Q: A lone phenylalanine sits on a strand of a Kochitakasuvirus structural protein, in a site it shares with leucines, lysines and glutamates. What does this surface want from a 63-residue minibinder?

The target is: MATLENTARQYPLFIEQTLDFSDLVDGQAATLTLELQNGAILVPEISKLLVTTASNAAGAATLDIGVIEPGLAADPDGIAADLDLKTTGAKVLAPAKLTYPNGAVITFTATASTGGTAGKFKFLLAYIVEGRGNETYGSPAYN

The starting binder is: SVREILQNMSPETMIEQMEIYVAETGDERAAELLEMAKRTDSEEEIIRLFLENSELVLEILAQ

Modelled complex:
Amino acid sequence: MATLENTARQYPLFIEQTLDFSDLVDGQAATLTLELQNGAILVPEISKLLVTTASNAAGAATLDIGVIEPGLAADPDGIAADLDLKTTGAKVLAPAKLTYPNGAVITFTATASTGGTAGKFKFLLAYIVEGRGNETYGSPAYN
Amino acid sequence: SVREILQNMSPETMIEQMEIYVAETGDERAAELLEMAKRTDSEEEIIRLFLENSELVLEILAQ
């Protein structure tokens, strides 16, 4: 695993994004999207979707969290699939892969959430950033 | 480490995680920590409180 360049601290960064029921769009990505920077490496062990207020939709209200990487097809459940929005709790993320050398757009796609008037969710994604330029020049292997 | 994590996570988000953990587990240690954190007005004091209870905080982070 490559390490973060130029950081002796090597501690994670966080994306923290609140969503509520009105942000959800069934069957397509919400207009709210987030960007994962170039070189990100996810730390799913301390990442979660927190359901702080349960959805009151009549349907089974689930959420997919996905990625769109440059030059690749969209993966609408690449970070998490079918997260239950109807029960309060910390929902585990299960990313299909951890490394995003060229970054990504993070997407949120709901199912059966239409008609809800309650629901509050916090997306918490931990990541570190790989350094690649200075590894080439400062590494003993380069010299 | 918990110190490194807390450098970049808002205390509000940590409190939300604690609320969920207490609701799901009934853990009395976590309930007491949550109550103390809610009574503290300063982010620096909240972070100090979490660091003093780092093993429990790590359990909550990993829920």

A: Every structure and binding outcome here comes from computation, not experiment. The binder's first helix lies against target Tyr11 and Phe14, its second crosses target Leu50, and its last reaches target Lys48. Each chain has its own Glu16.

Q: Take P11T/Q17E/I20V/L61I. Binder Pro11 has no steady target contact, Gln17 rests on target Leu50, Ile20 covers target Leu50, Gly89 and Ala90, and Leu61's backbone hydrogen-bonds to target Lys48. In what direction, if any, does binding move?

A: It is predicted to stay put, so the starting design remains the parent, the best so far. Binder Glu17 forms a salt bridge with target Lys48, Ile61 reaches target Ile46, and Glu24 engages target Gly89 and Ala90. Contacts lost elsewhere may offset these gains.

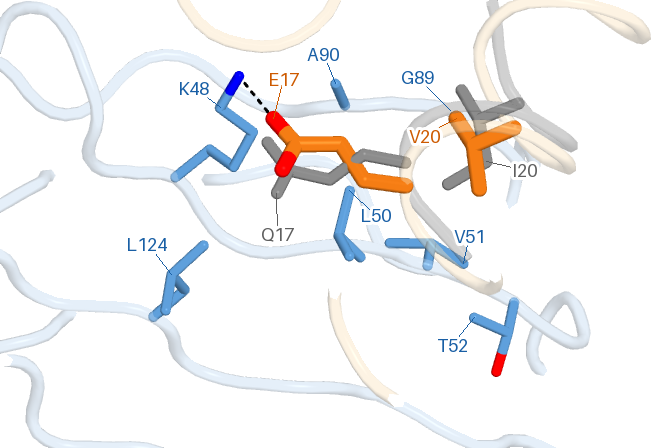
I20V and Q17E near target Lys48, Leu50 and Ala90, with old side chains gray, new ones orange and target residues blue. Here and below, any dashes link polar atoms that lie close in one sampled model; the text counts only contacts that most of the models share.

Q: Binder Ser10 hydrogen-bonds to target Glu16 through backbone and side chain, while binder Glu16 touches target Thr52 and pairs with target Lys122. Does S10V/E16D make a better or a worse binder?

A: A far worse one, by prediction, with no reliable placement on the target. Valine lacks serine's hydroxyl and aspartate is shorter than glutamate, so both polar links may suffer.

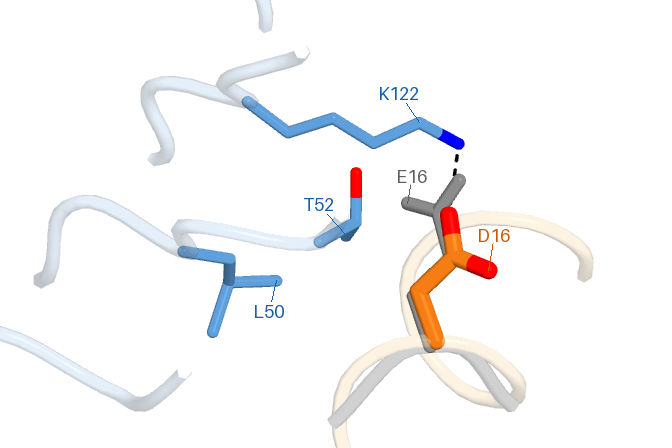
E16D beside target Leu50, Thr52 and Lys122.

Q: Binder Glu52, in the fourth helix, makes no lasting target contact. How does the E52Q mutant bind compared with the parent?

A: About as the parent does in the model, so it is not kept. Gln52 also stays off the target, which probably explains why the charge matters little.

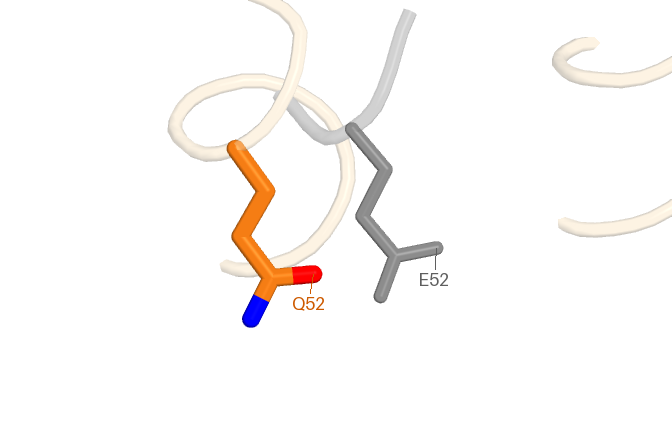
E52Q, with no target residue close enough to draw.

Q: S10G/E16D changes the binder serine that bonds to target Glu16 and the binder glutamate that meets target Thr52 and Lys122. What is the impact on binding strength?

A: Predicted strength decreases. Binder Asp16 keeps the salt bridge but leaves target Thr52, and Gly10 holds nothing steadily. The lost hydrogen bonds are a plausible cause, though neither mutation is isolated. Alongside Asp16, glycine costs less than valine, perhaps because the loop accommodates a branched residue poorly.

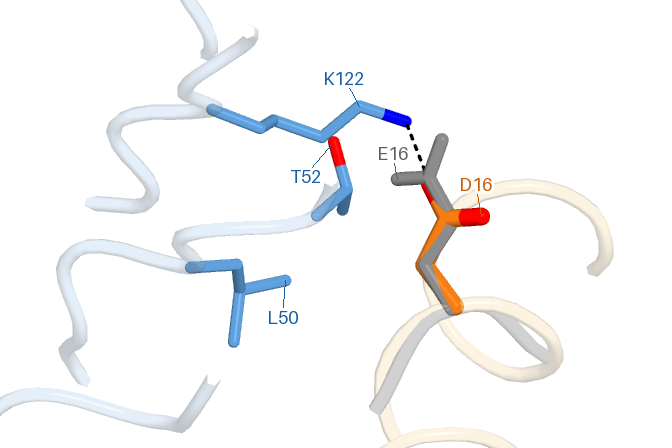
E16D with target Thr52 and Lys122.

Q: Binder Ile5 sits against target Pro12, Phe14 and Ile46, Glu16 pairs with target Lys122, Ile20 covers target Leu50, and Glu24 grazes target Thr88 through Ala90. Is I5V/E16N/I20M/E24S favorable or unfavorable?

A: Strongly unfavorable in the prediction, which finds no convincing bound arrangement. Shrinking a hydrophobic contact while removing a salt bridge's charge could explain it, but no single mutation can be blamed.

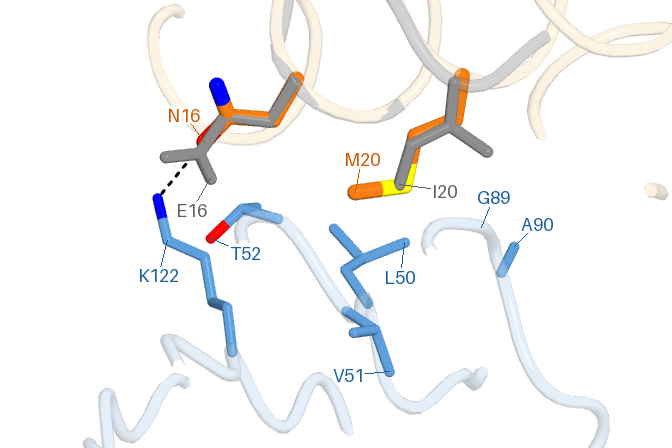
I20M and E16N near target Leu50, Thr52, Ala90 and Lys122.

Q: I20V/L61P replaces the binder isoleucine over target Leu50 and the binder leucine whose backbone bonds to target Lys48. Does it raise binding?

A: It doesn't; it sharply lowers predicted binding and leaves the docking uncertain. Since the first mutant tolerates Val20, proline is the likelier culprit, perhaps by distorting the last helix.

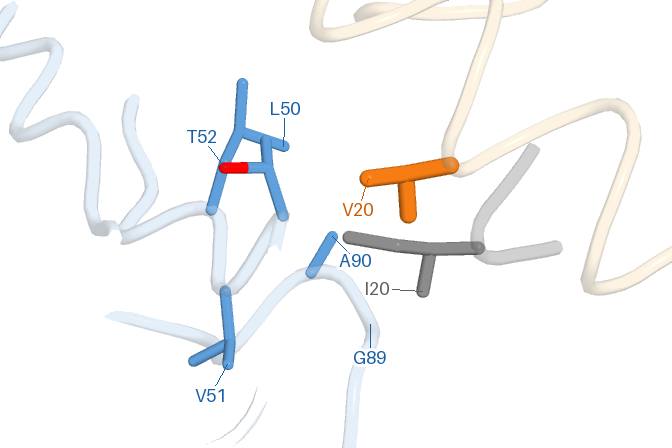
I20V beside target Leu50, Gly89 and Ala90.

Q: Binder Glu4 leans on target Tyr11, and Ile20 on target Leu50, Gly89 and Ala90. Which way, if any, does E4H/I20V move binding?

A: Upward, as computed, and this mutant becomes the parent. Both new residues keep the same partners, while binder Gln17 gains a hydrogen bond to target Lys48, which binder Gln63 now touches too. Histidine may suit the tyrosine ring, or the smaller valine may let the helix settle closer.

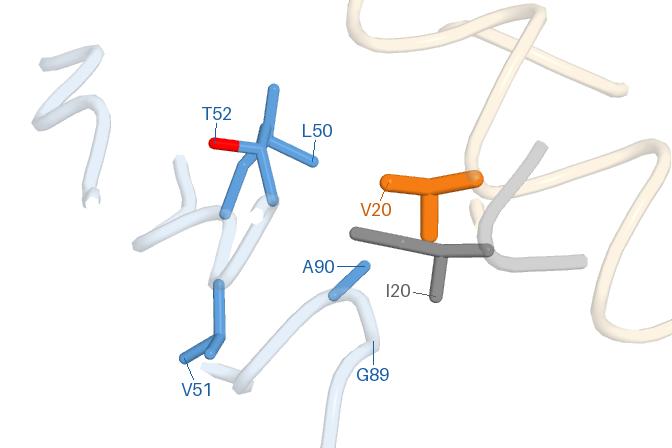
I20V among target Leu50, Thr52, Gly89 and Ala90.

Q: Binder Ala62, in the last helix, only brushes target Glu45. Is the A62H mutant a better or a worse binder?

A: A better binder in the model, and the new parent. His62 lies against target Glu45 and Ile46, so its larger, polar ring probably covers surface that a methyl group cannot reach.

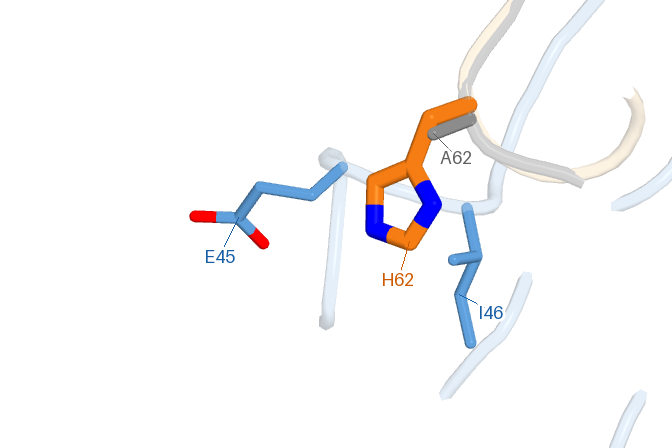
A62H next to target Glu45 and Ile46.

Q: Binder Leu61 holds target Lys48 through its backbone. How does L61Q compare with the parent?

A: It is expected to bind more weakly. Gln61 keeps that bond and adds one to the backbone of target Ile46, while small contacts shift elsewhere. The contacts don't readily explain the drop; leucine's nonpolar bulk may help seat the helix.

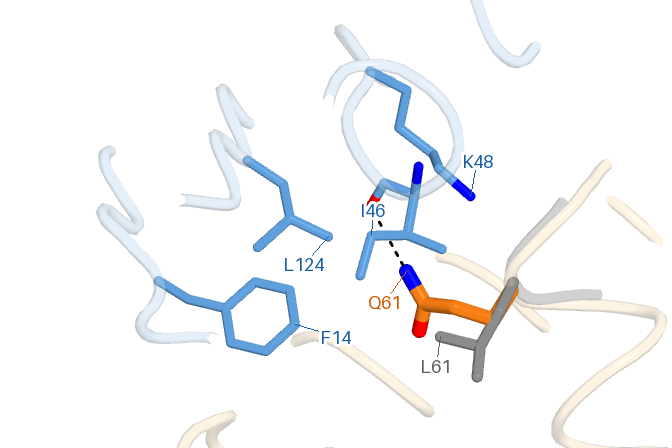
L61Q near target Phe14, Ile46, Lys48 and Leu124.

Q: Binder Asn8 bonds to the backbone of target Pro12, Met9 nestles against target Phe14 and Leu124, Ser10 bonds to target Glu16, and Leu61 to target Lys48. What does N8Y/M9L/S10E/L61V do to binding strength?

A: Computed strength falls steeply. Leu9 and Val61 retain their partners, but Tyr8 gives up the hydrogen bond and lies on target Tyr11 and Leu13. Glu10 keeps the backbone bond yet puts a negative charge beside target Glu16 in place of a hydroxyl. Either change could be costly.

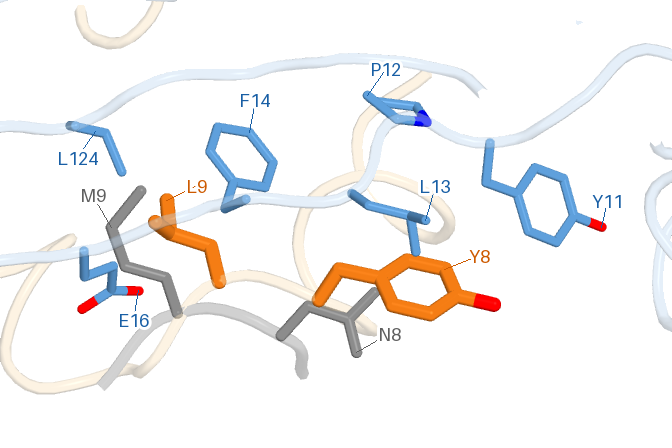
N8Y and M9L near target Tyr11, Pro12, Phe14 and Leu124.

Q: Is L61I alone, at the binder position bonded to target Lys48, favorable or unfavorable?

A: Neither; it looks neutral in the prediction, and the parent stands. Ile61 preserves the backbone bond and adds contact with target Ile46, apparently serving about as well as the similarly sized leucine.

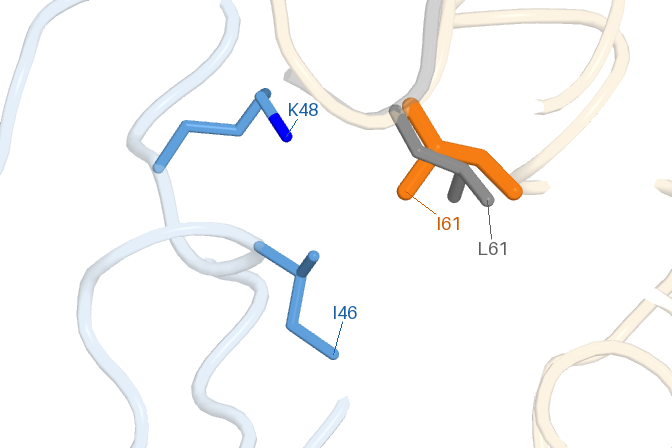
L61I beside target Ile46 and Lys48.

Q: Binder His4 hydrogen-bonds to target Tyr11 and Gln17 to target Lys48, while Glu24 touches target Gly89 and His62 target Glu45 and Ile46. Does H4R/Q17L/E24Q/H62A raise binding?

A: It doesn't; modelled binding drops. Arg4 and Leu17 stay in contact without those hydrogen bonds, and Ala62 undoes an earlier gain. These losses seem to outweigh Gln24's new bond to the backbone of target Thr88.

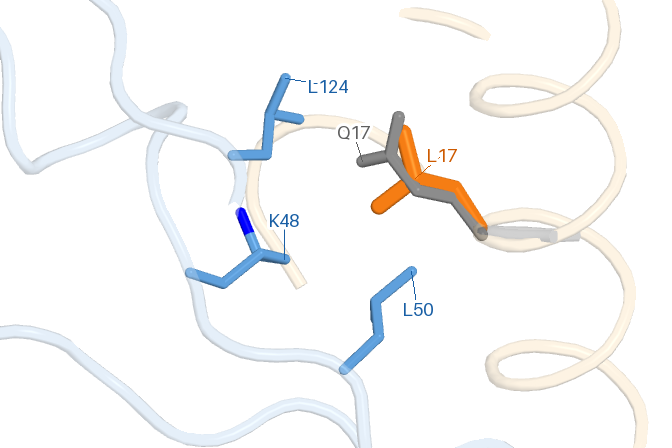
Q17L near target Lys48, Leu50 and Leu124.

Q: With binder Glu24 against target Gly89 and Leu61 bonded to target Lys48, where does E24Q/L61I move binding?

A: Essentially nowhere, by prediction, so the parent is unchanged. Gln24 bonds to the backbone of target Thr88 and Ile61 meets target Ile46, but these extra contacts bring no clear benefit.

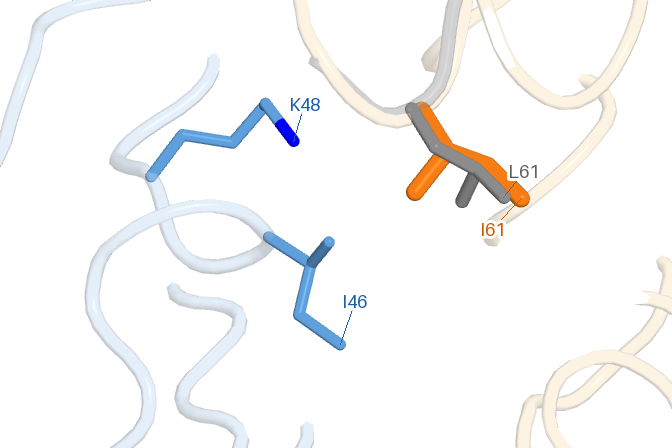
L61I with target Ile46 and Lys48.

Q: Binder Ala23 and Lys38 have no steady target partners, Glu24 touches target Gly89, and Leu61 bonds to target Lys48. Does A23Q/E24Q/K38R/L61I give a better or a worse binder?

A: A better one, as modelled, and all four mutations carry forward. Gln23 touches and hydrogen-bonds to target Thr88, while Gln24 and Ile61 repeat their contacts from the previous mutant. That comparison points to A23Q or K38R, and since Arg38 stays off the target, Gln23 is the likelier contributor.

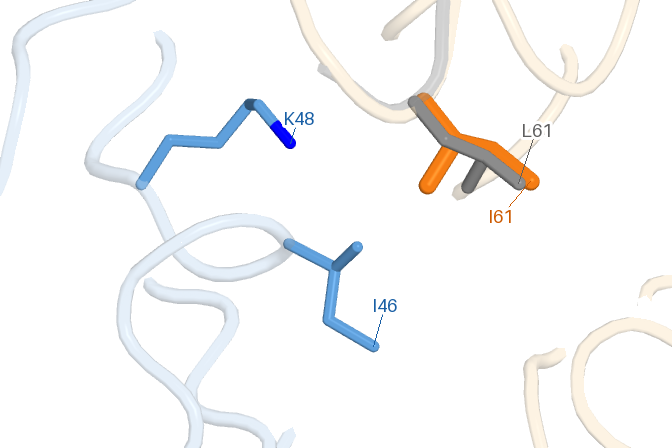
L61I alongside target Ile46 and Lys48.

Q: Binder Glu16 forms a salt bridge with target Lys122. How does E16H bind relative to the parent?

A: Far more weakly, the prediction says, with no trustworthy bound structure. Histidine cannot supply the negative charge, which suggests that this ion pair anchors the second helix.

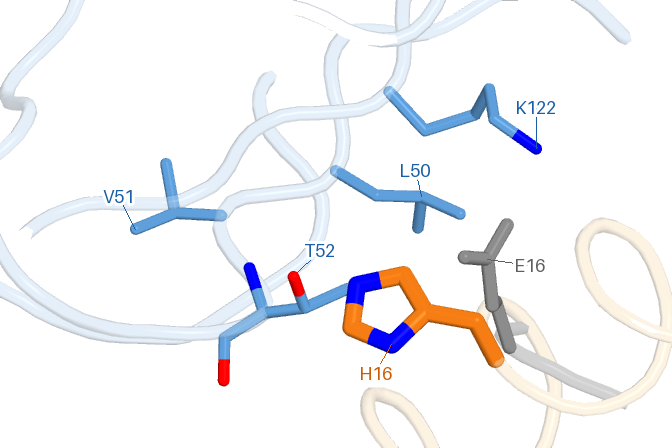
E16H laid onto the parent's pose, near target Leu50, Thr52 and Lys122.

Q: Binder Met9 lies on target Phe14 and Leu124, Glu12 has no steady target partner, Gln23 bonds to target Thr88, and Ile61 meets target Ile46 and Lys48. Is M9R/E12Q/Q23H/I61W favorable or unfavorable?

A: Very unfavorable, as computed, and no dependable pose emerges. Arginine would bring charge into a hydrophobic patch and tryptophan may be too bulky, though the four effects cannot be separated.

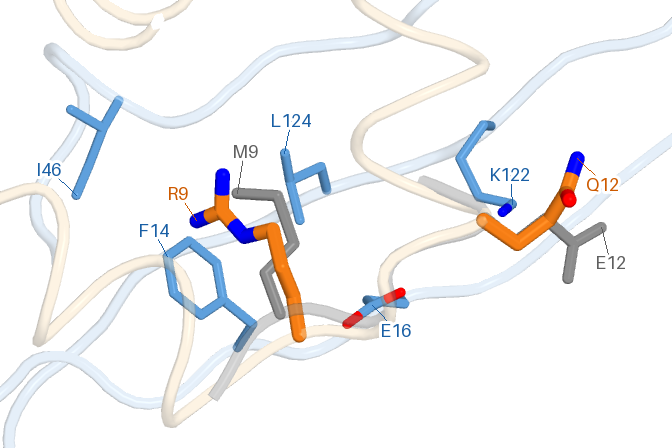
M9R and E12Q laid onto the parent's pose, near target Phe14, Glu16 and Leu124.

Q: Binder Thr13 hydrogen-bonds to target Glu16 and Lys122 and touches target Leu124, while Gln23 bonds to target Thr88. Does T13A/Q23E raise binding?

A: No, it lowers predicted binding. Glu23 still holds target Thr88, but Ala13 only skims the surface, and binder Val20 leaves target Ala90. Losing threonine's bridging hydroxyl is the likeliest cause.

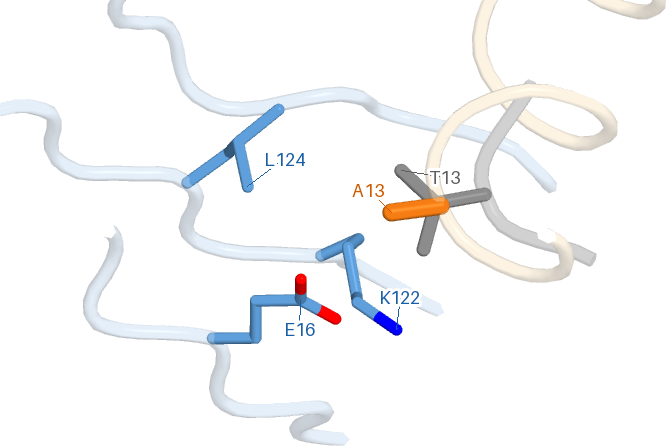
T13A beside target Glu16, Lys122 and Leu124.

Q: Which design is best overall?

A: The one carrying E4H/I20V/A23Q/E24Q/K38R/L61I/A62H, predicted to bind far better than the start, with a confidently modelled interface.

Its sequence is: SVRHILQNMSPETMIEQMEVYVQQTGDERAAELLEMARRTDSEEEIIRLFLENSELVLEIIHQ

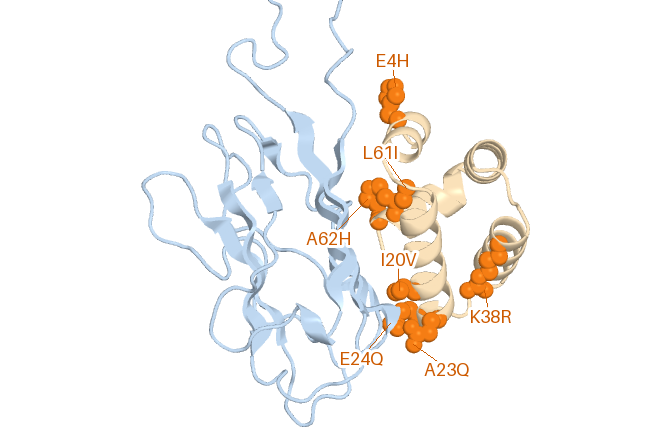
The final complex, with the target pale blue, the binder pale orange and side chains that differ from the start as orange spheres.

Q: So what does this target want from a binder?

A: The predictions favor a polar center, with hydroxyls at binder positions 10 and 13 for target Glu16 and a glutamate at binder position 16 for target Lys122. Around it they favor moderately sized nonpolar side chains: binder Ile5 and Met9 on target Phe14, Val20 on target Leu50, and leucine or isoleucine at 61 near target Ile46.

At the rim, the favored design uses amides for hydrogen bonds, from binder Asn8 to target Pro12, Gln17 to target Lys48, and Gln23 and Gln24 to target Thr88. Binder His4 meets target Tyr11, and His62, the one gain shown in isolation, covers target Glu45 and Ile46.

The predictions disfavor histidine at binder position 16 and glutamine at 61. Less directly, the combined mutants argue against losing either hydroxyl, putting a charge at 9, or placing proline or tryptophan at 61.